Designing a nanobody against a phage head-tail connector protein

The target is a phage gp6-like head-tail connector protein from Hydrogenobacter, possibly a single domain of it.

Target sequence: MISVEEVKEFLKNADIPDAEVQKAISLAYGRFVRLTNIAPDESNPQHRQALIILAVLELASFINLYYRQNNAEFIRTKELTAEVERLLNLTPKGAVIWQTI

The site combines helical surface with an exposed strand and neighboring loops. The binder is a nanobody of 119 residues.

Starting sequence: QVQLVESGGGLVQAGGTLKLSCAASGSTVSDLDMAWYRQAPGKQRELVASIDIDGSTDYADSVKGRFTISKDNAENTLYLRMNSLKPEDTAVYYCKADDDGEYFTIIYWGQGTQVTVSS

Predicted structure:
Amino acid sequence: MISVEEVKEFLKNADIPDAEVQKAISLAYGRFVRLTNIAPDESNPQHRQALIILAVLELASFINLYYRQNNAEFIRTKELTAEVERLLNLTPKGAVIWQTI
Amino acid sequence: QVQLVESGGGLVQAGGTLKLSCAASGSTVSDLDMAWYRQAPGKQRELVASIDIDGSTDYADSVKGRFTISKDNAENTLYLRMNSLKPEDTAVYYCKADDDGEYFTIIYWGQGTQVTVSS
């Protein structure tokens, strides 16, 4: 399983409750299977990175709240769904497959 | 968590000099693109000066030759030295730091320090 620490490091050590991060990780594994129809290979660096990004997508509202409360702005510089599609060699699927964040 | 605290503002006569400080914590200033912004009442926040991680600087036209931005890595502090101050320089001055990543940027702001230039 990807760890809470891996997700937090991706978010520059944002202080999001570990319980929320763990829930987002669980949802990320379910989303990975729905996107790919296979189980994640946790030794595959591209699968691990995709799982981290999927977990971050589940946390969007917590991330925004955290940075606003700390006099900061969180600005995405990549389309995270497109990056997951690239990492997993998926044909771009559009909004339908990404309805839940 | 990166935090930025400005100081050094105050009331100064036109033609005078001030040095603003922005003390950083939670990261080192050498790893951050940093800048000074200012906001006068009723106006939008505007860029005054910037310094990137390579030490390259840029200045608004209205302050070129009068203001100098610098970092002090030992004190972990950003500076703005302001010479030949004019009443139009009156504003709240904000320190900004950008922490750039592959997937996102985090922008941090200080709380601001007031500069007032009297005639």

Every structure, gain, loss and neutral effect described here is a computational estimate, not a measurement. Numbering is sequential along each chain, without an antibody scheme. Mutations always belong to the binder, and each candidate is built from and compared with the baseline, the best design so far.

Initially, the binder's third hypervariable loop, CDR3, lies along target strand Ala72 to Arg76. Binder Thr105, Ile107 and framework Trp109 form backbone hydrogen bonds with target Ile75, Glu73 and Asn71, respectively. Mutations are in CDR3 unless noted.

The first candidate, p.Phe104Lys + p.Thr105Met + p.Ile106Asn + p.Ile107His, is predicted to impair binding severely. No reliable pose emerges, so its new contacts are unknown. In the baseline, binder Phe104 rests against target Phe10, Leu11, Lys12 and Phe74. Lysine probably suits this largely nonpolar pocket poorly, though the other mutations may contribute.

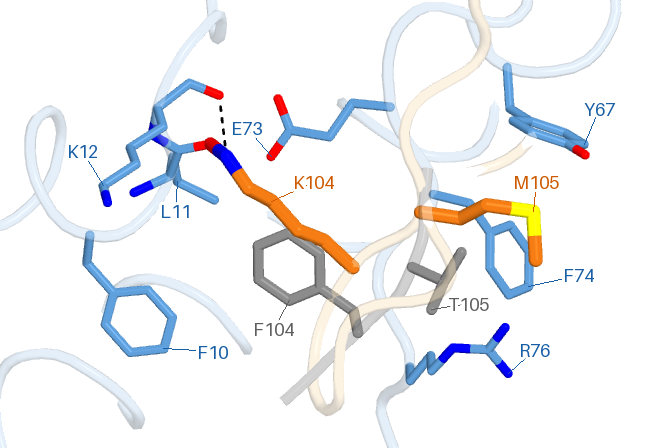
p.Phe104Lys and p.Thr105Met near target Phe10, Leu11 and Phe74, with old side chains gray, new ones orange and target residues blue. Dashes in these pictures mark polar contacts in a single prediction; the description keeps to bonds found in a majority of the models.

The calculation strongly disfavors p.Asp99Met + p.Asp100Glu + p.Tyr103Phe + p.Phe104Gln, and cannot place it with confidence. Methionine cannot keep binder Asp99's salt bridge to target Lys12, phenylalanine lacks the hydroxyl of Tyr103, which hydrogen-bonds to target Gln49 and Glu83, and glutamine makes position 104 polar. Their effects cannot be separated.

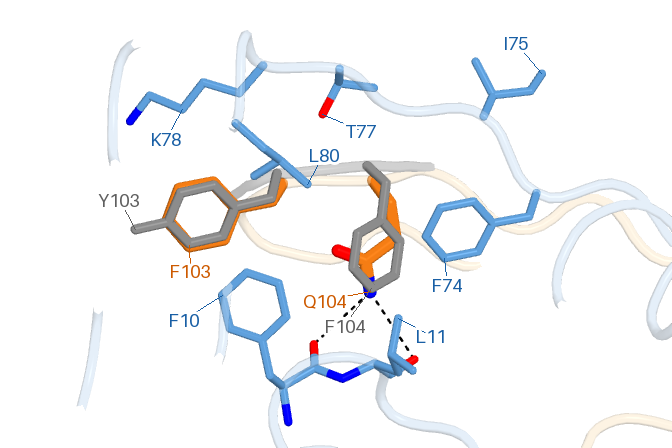
p.Tyr103Phe and p.Phe104Gln beside target Phe10, Phe74 and Leu80.

Combining p.Thr28Asp in CDR1 with p.Asp99Glu + p.Thr105Leu + p.Ile107Pro gives a large predicted loss and an uncertain pose. Binder Thr28 has no lasting contact, whereas Ile107 pairs with target Glu73. Proline has no amide hydrogen and restricts the backbone, so it may disrupt that pairing.

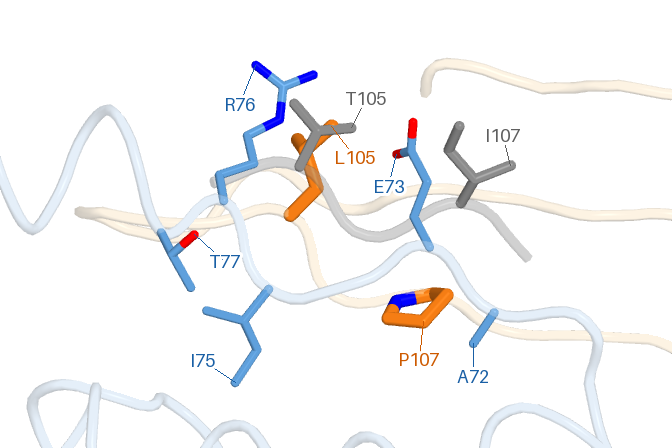
p.Ile107Pro and p.Thr105Leu along target Glu73 and Ile75.

Next, p.Asp99Glu + p.Phe104Trp is heavily disfavored by the calculation. Binder Glu99 keeps its charge but loses the salt bridge to target Lys12. Trp104 retains target Phe10, Leu11 and Phe74, and trades Lys12 for Val56. Binder Ile106 also leaves Lys12, and Tyr103 loses its bond to target Gln49. The larger ring finds room, so the loss may reflect how the surrounding loop adjusts.

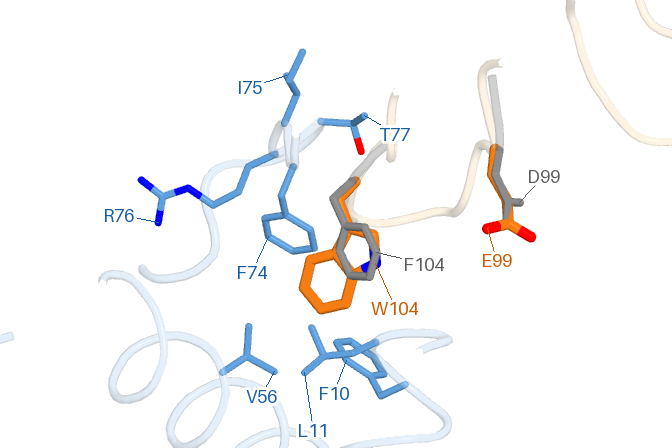
p.Phe104Trp and p.Asp99Glu, with target Phe10, Leu11, Val56 and Phe74.

With p.Glu102Gln + p.Phe104Leu, predicted binding is greatly impaired, and the arrangement is unresolved. Glutamine removes the charge that pairs binder Glu102 with target Lys78. Leucine remains hydrophobic but lacks a broad, flat ring, which may matter between target Phe10 and Phe74.

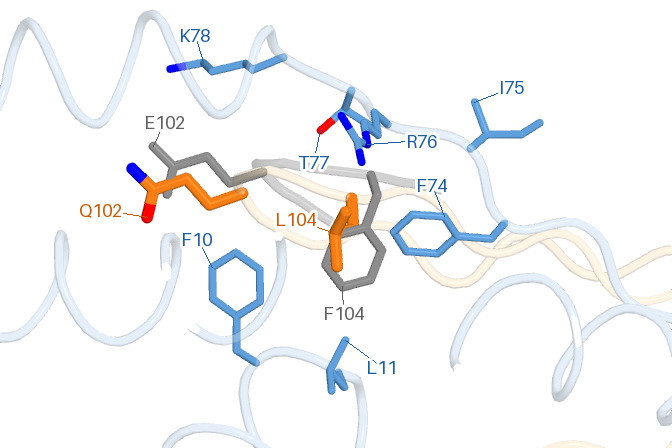
p.Phe104Leu and p.Glu102Gln near target Phe10, Phe74 and Lys78.

The candidate p.Asp99Gln + p.Tyr103Asp + p.Phe104Val + p.Ile107Met brings a steep predicted loss, without a dependable pose. Binder Tyr103 normally covers target Phe10, Ile53, Lys78, Leu80 and Glu83. Aspartate would offer little nonpolar surface and put negative charge near Glu83, while valine would underfill the adjacent pocket.

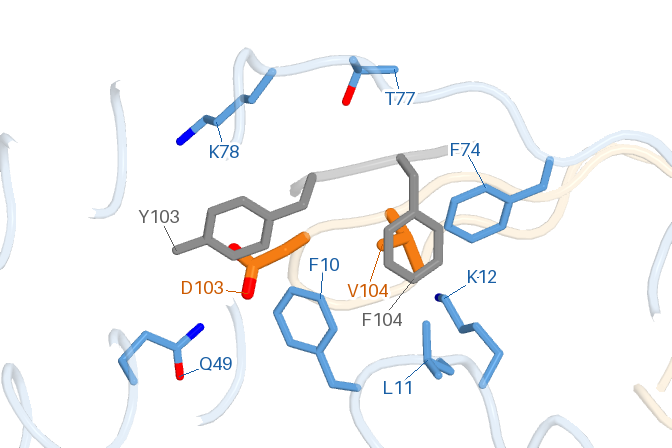
p.Tyr103Asp and p.Phe104Val laid onto the baseline pose, near target Phe10, Gln49 and Phe74.

For p.Asp100His + p.Gly101Leu + p.Thr105Ile + p.Ile106Tyr, the calculation is strongly unfavorable and settles on no pose. Binder Asp100 and Gly101 only graze the target, but Ile106 sits against target Lys12 and Tyr67. Tyrosine might crowd that space, although these contacts identify no single cause.

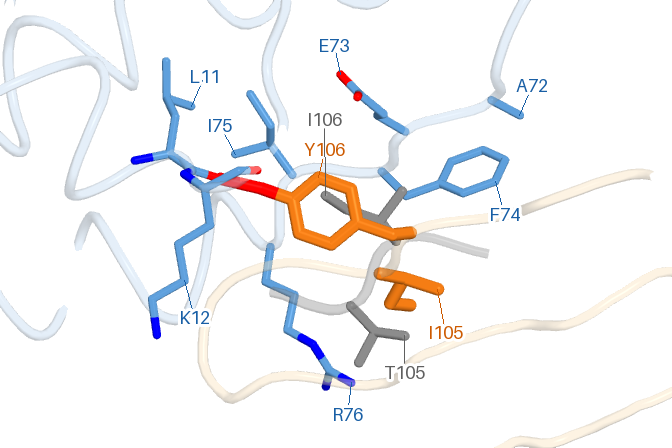
p.Ile106Tyr and p.Thr105Ile beside target Leu11, Lys12 and Phe74.

The combination p.Gly101Trp + p.Tyr103Ala + p.Phe104Val + p.Thr105Ile is predicted to impair binding sharply. Its placement is uncertain. Both binder rings that touch target Phe10 become small side chains, and tryptophan at the peripheral position 101 presumably cannot replace the surface they bury.

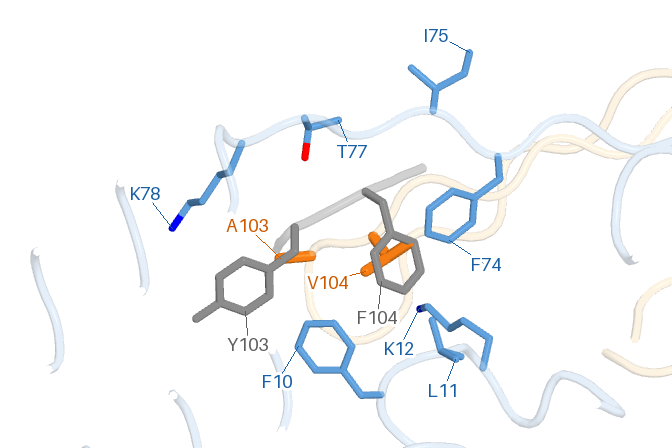
p.Tyr103Ala and p.Phe104Val superimposed on the baseline pose, near target Phe10, Leu11 and Phe74.

A large predicted loss follows p.Gly101Glu + p.Ile107Gln, with no trustworthy complex. Binder Ile107 lies against target Ile75 as well as pairing with the strand. Glutamine could keep the backbone bonds but is a poorer hydrophobic partner. The added charge at 101 may also contribute.

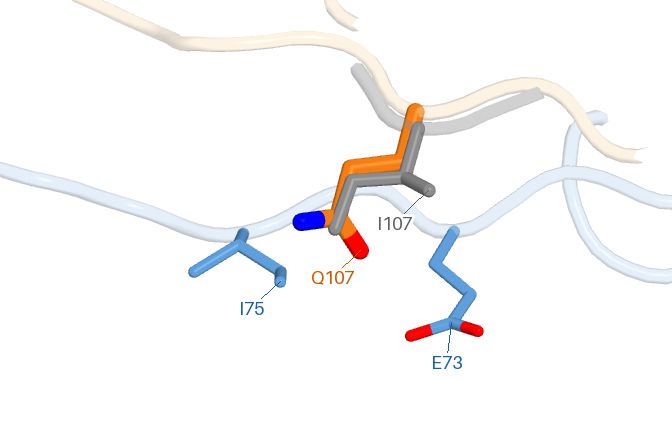
p.Ile107Gln laid onto the baseline pose, beside target Glu73 and Ile75.

The calculation disfavors p.Phe104His + p.Thr105Tyr + p.Ile107Arg + p.Tyr108Thr by a wide margin and leaves its pose undetermined. Histidine and arginine bring polarity to nonpolar contacts, and threonine removes the ring that binder Tyr108 lays on target Ala72. Poorer packing along the strand is a plausible explanation.

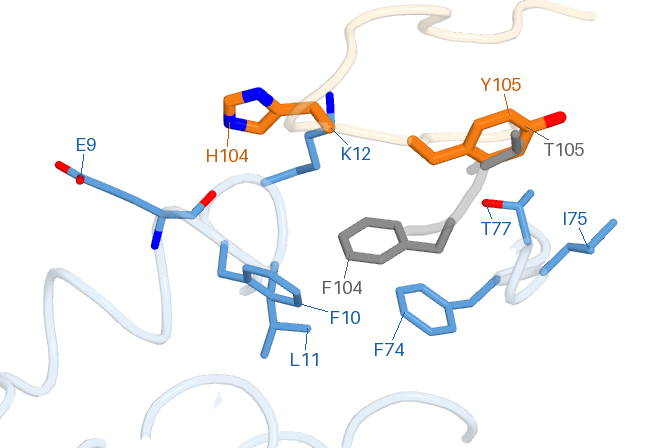
p.Phe104His and p.Thr105Tyr overlaid on the baseline pose, near target Phe10, Phe74 and Ile75.

Predicted binding is badly impaired by p.Tyr103His + p.Phe104Val + p.Thr105Leu + p.Ile106Trp, which yields no credible pose. Both binder side chains at target Phe10 shrink, while the one facing target Tyr67 grows. Hydrophobic bulk probably cannot be moved freely along the loop, since each pocket has its own shape.

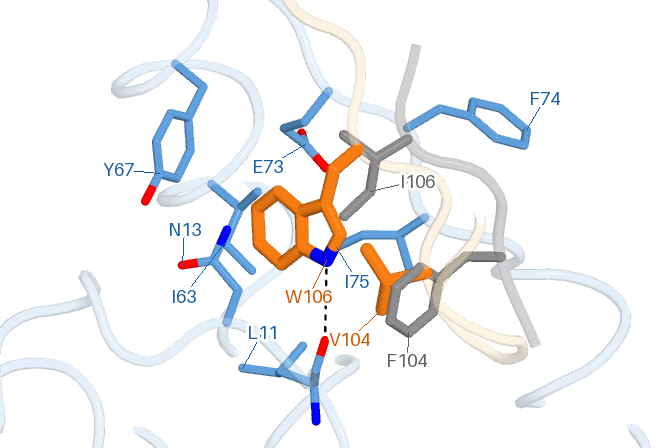
p.Ile106Trp and p.Phe104Val near target Leu11, Tyr67 and Phe74.

The pair p.Phe104Arg + p.Ile107Val produces a major predicted loss, and the binder cannot be reliably positioned. Valine only trims the side chain facing target Ile75. Arginine is the likelier cause, because it would put positive charge into a nonpolar pocket beside target Lys12.

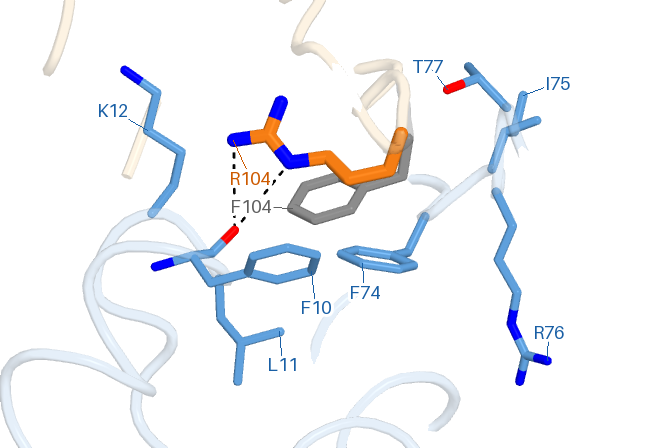
p.Phe104Arg among target Phe10, Leu11, Lys12 and Phe74.

Combining p.Asp52Thr in CDR2 with p.Gly101Tyr + p.Glu102Tyr + p.Tyr103Phe gives a large predicted gain. Binder position 52 makes no lasting contact before or after. Tyr101 now rests on target Lys12, which binder Asp99 and Ile106 release. Tyr102 replaces the salt bridge to target Lys78 with packing and a backbone hydrogen bond, and keeps the bond to target Thr77. Phe103 loses target Gln49, Ile53, the hydrogen bond to Glu83 and backbone pairing with Lys78, but stays against Phe10, Lys78, Leu80 and Glu83.

Rings lying on the lysines' hydrocarbon stems may be worth more than exposed salt bridges, which compete with water. No mutation can be credited alone, and all four enter the new baseline.

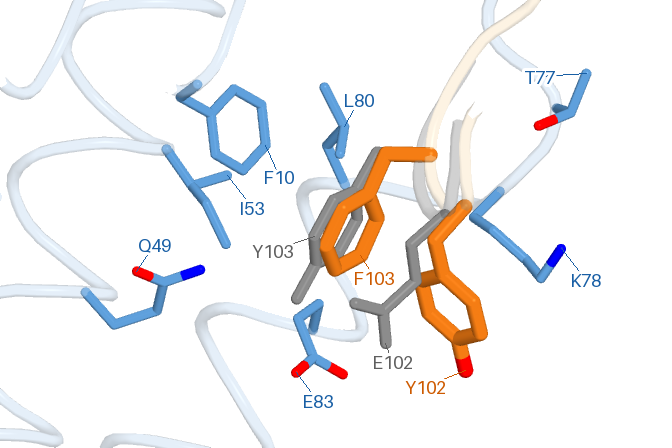
p.Tyr103Phe and p.Glu102Tyr near target Phe10, Lys78, Leu80 and Glu83.

On this background, p.Asp100Arg + p.Phe104Trp is predicted to improve binding. Position 100 has no persistent contact with either side chain. Binder Trp104 keeps target Phe10, Leu11 and Phe74, although this position's backbone bond to target Thr77 disappears. Binder Tyr102 and Phe103 shift from target Lys78 to Glu79, with Tyr102 forming a hydrogen bond there.

Tryptophan may fill the pocket more fully, or arginine may help by reducing the loop's negative charge. Since p.Phe104Trp also appears in the disfavored pairing with p.Asp99Glu, its value may depend on its neighbors. Both mutations join the baseline.

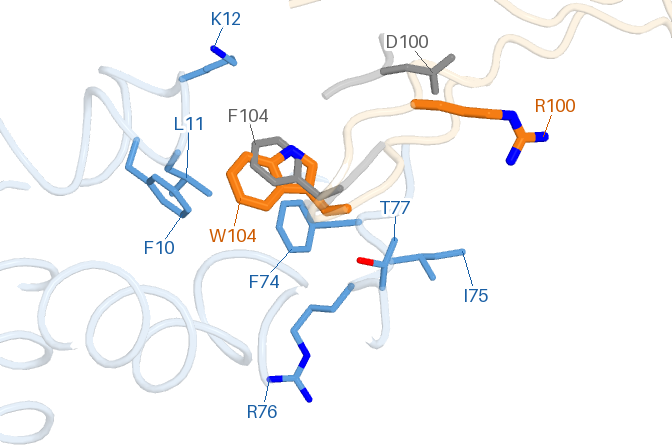
p.Phe104Trp and p.Asp100Arg, with target Phe10, Leu11 and Phe74.

The candidate p.Thr105Pro + p.Ile106Glu is strongly disfavored by the calculation and has no well-defined pose. Proline would compromise binder Thr105's backbone pairing with target Ile75, and glutamate would put charge where Ile106 meets target Tyr67. Either could destabilize the paired strands.

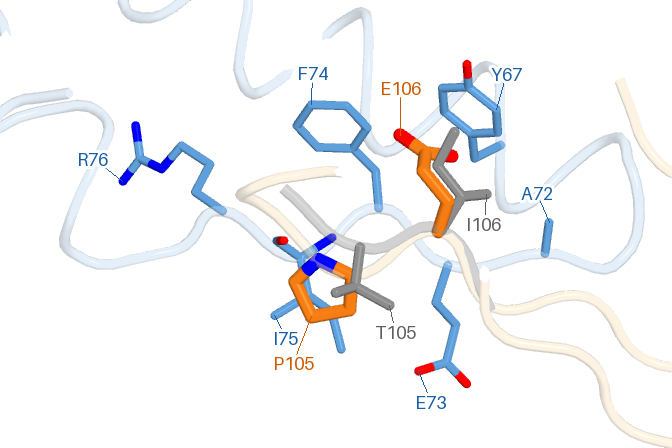
p.Ile106Glu and p.Thr105Pro laid onto the baseline pose, near target Tyr67 and Ile75.

With p.Tyr102Leu + p.Ile106Leu comes a large predicted loss and an unresolved complex. Leucine cannot reproduce binder Tyr102's side-chain hydrogen bond to target Glu79. At 106, facing target Tyr67, it keeps isoleucine's size but loses the branching near the backbone that suits strands. Hydrophobicity alone seems insufficient at one or both positions.

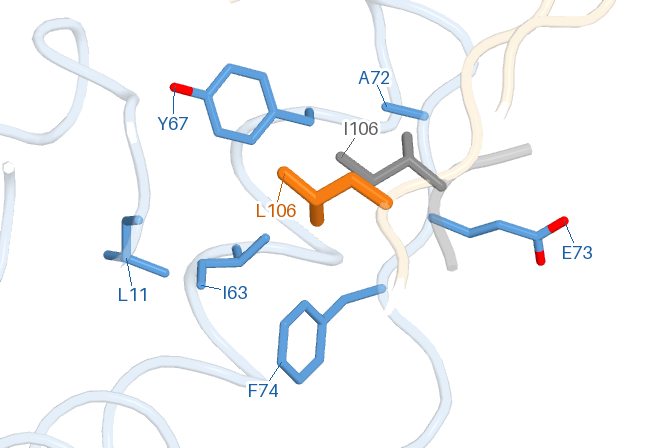
p.Ile106Leu beside target Leu11, Ile63 and Tyr67.

The combination p.Phe103Leu + p.Thr105Pro is predicted to impair binding greatly, with no convincing pose. Leucine removes the binder ring that covers target Phe10, Glu79, Leu80 and Glu83, and proline again threatens pairing with target Ile75. Both candidates containing Pro105 fare poorly, but neither isolates it.

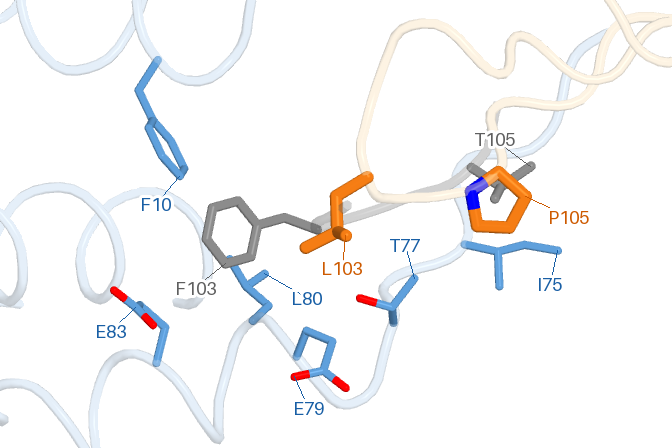
p.Phe103Leu and p.Thr105Pro superimposed on the baseline pose, near target Phe10, Ile75 and Leu80.

The best design overall carries p.Asp52Thr + p.Asp100Arg + p.Gly101Tyr + p.Glu102Tyr + p.Tyr103Phe + p.Phe104Trp. It shows a large predicted gain over the start, and its interface is modelled with confidence.

Final sequence: QVQLVESGGGLVQAGGTLKLSCAASGSTVSDLDMAWYRQAPGKQRELVASITIDGSTDYADSVKGRFTISKDNAENTLYLRMNSLKPEDTAVYYCKADDRYYFWTIIYWGQGTQVTVSS

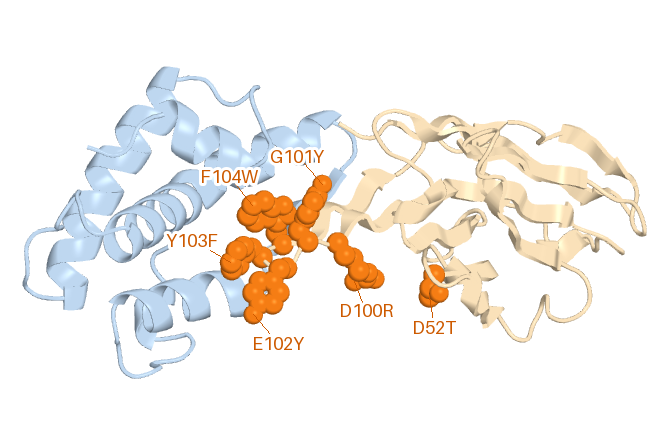
The whole final complex, with the target pale blue, the binder pale orange and side chains that differ from the start as orange spheres.

For this target, the predictions favor a CDR3 that pairs with the exposed strand and anchors itself with aromatic rings. Binder position 103 suits phenylalanine or tyrosine against target Phe10 and Leu80, and 104 suits phenylalanine or, in the right surroundings, tryptophan against target Phe10, Leu11 and Phe74. Tyrosines at 101 and 102 extend the interface to target Lys12 and Glu79, while the starting salt bridges appear dispensable.

Along the strand, the predictions favor keeping binder Thr105, Ile106, Ile107 and Tyr108, which supply backbone pairing and cover target Tyr67, Ile75 and Ala72. In the framework, binder Trp109 and Gly110 bond to target Asn71, and Gln1 rests on target Tyr66 and Tyr67. The calculations disfavor candidates with proline in the paired segment, small or polar residues at 103 or 104, or replacements of either isoleucine. Because mutations always come in groups, these preferences remain inferences from combinations.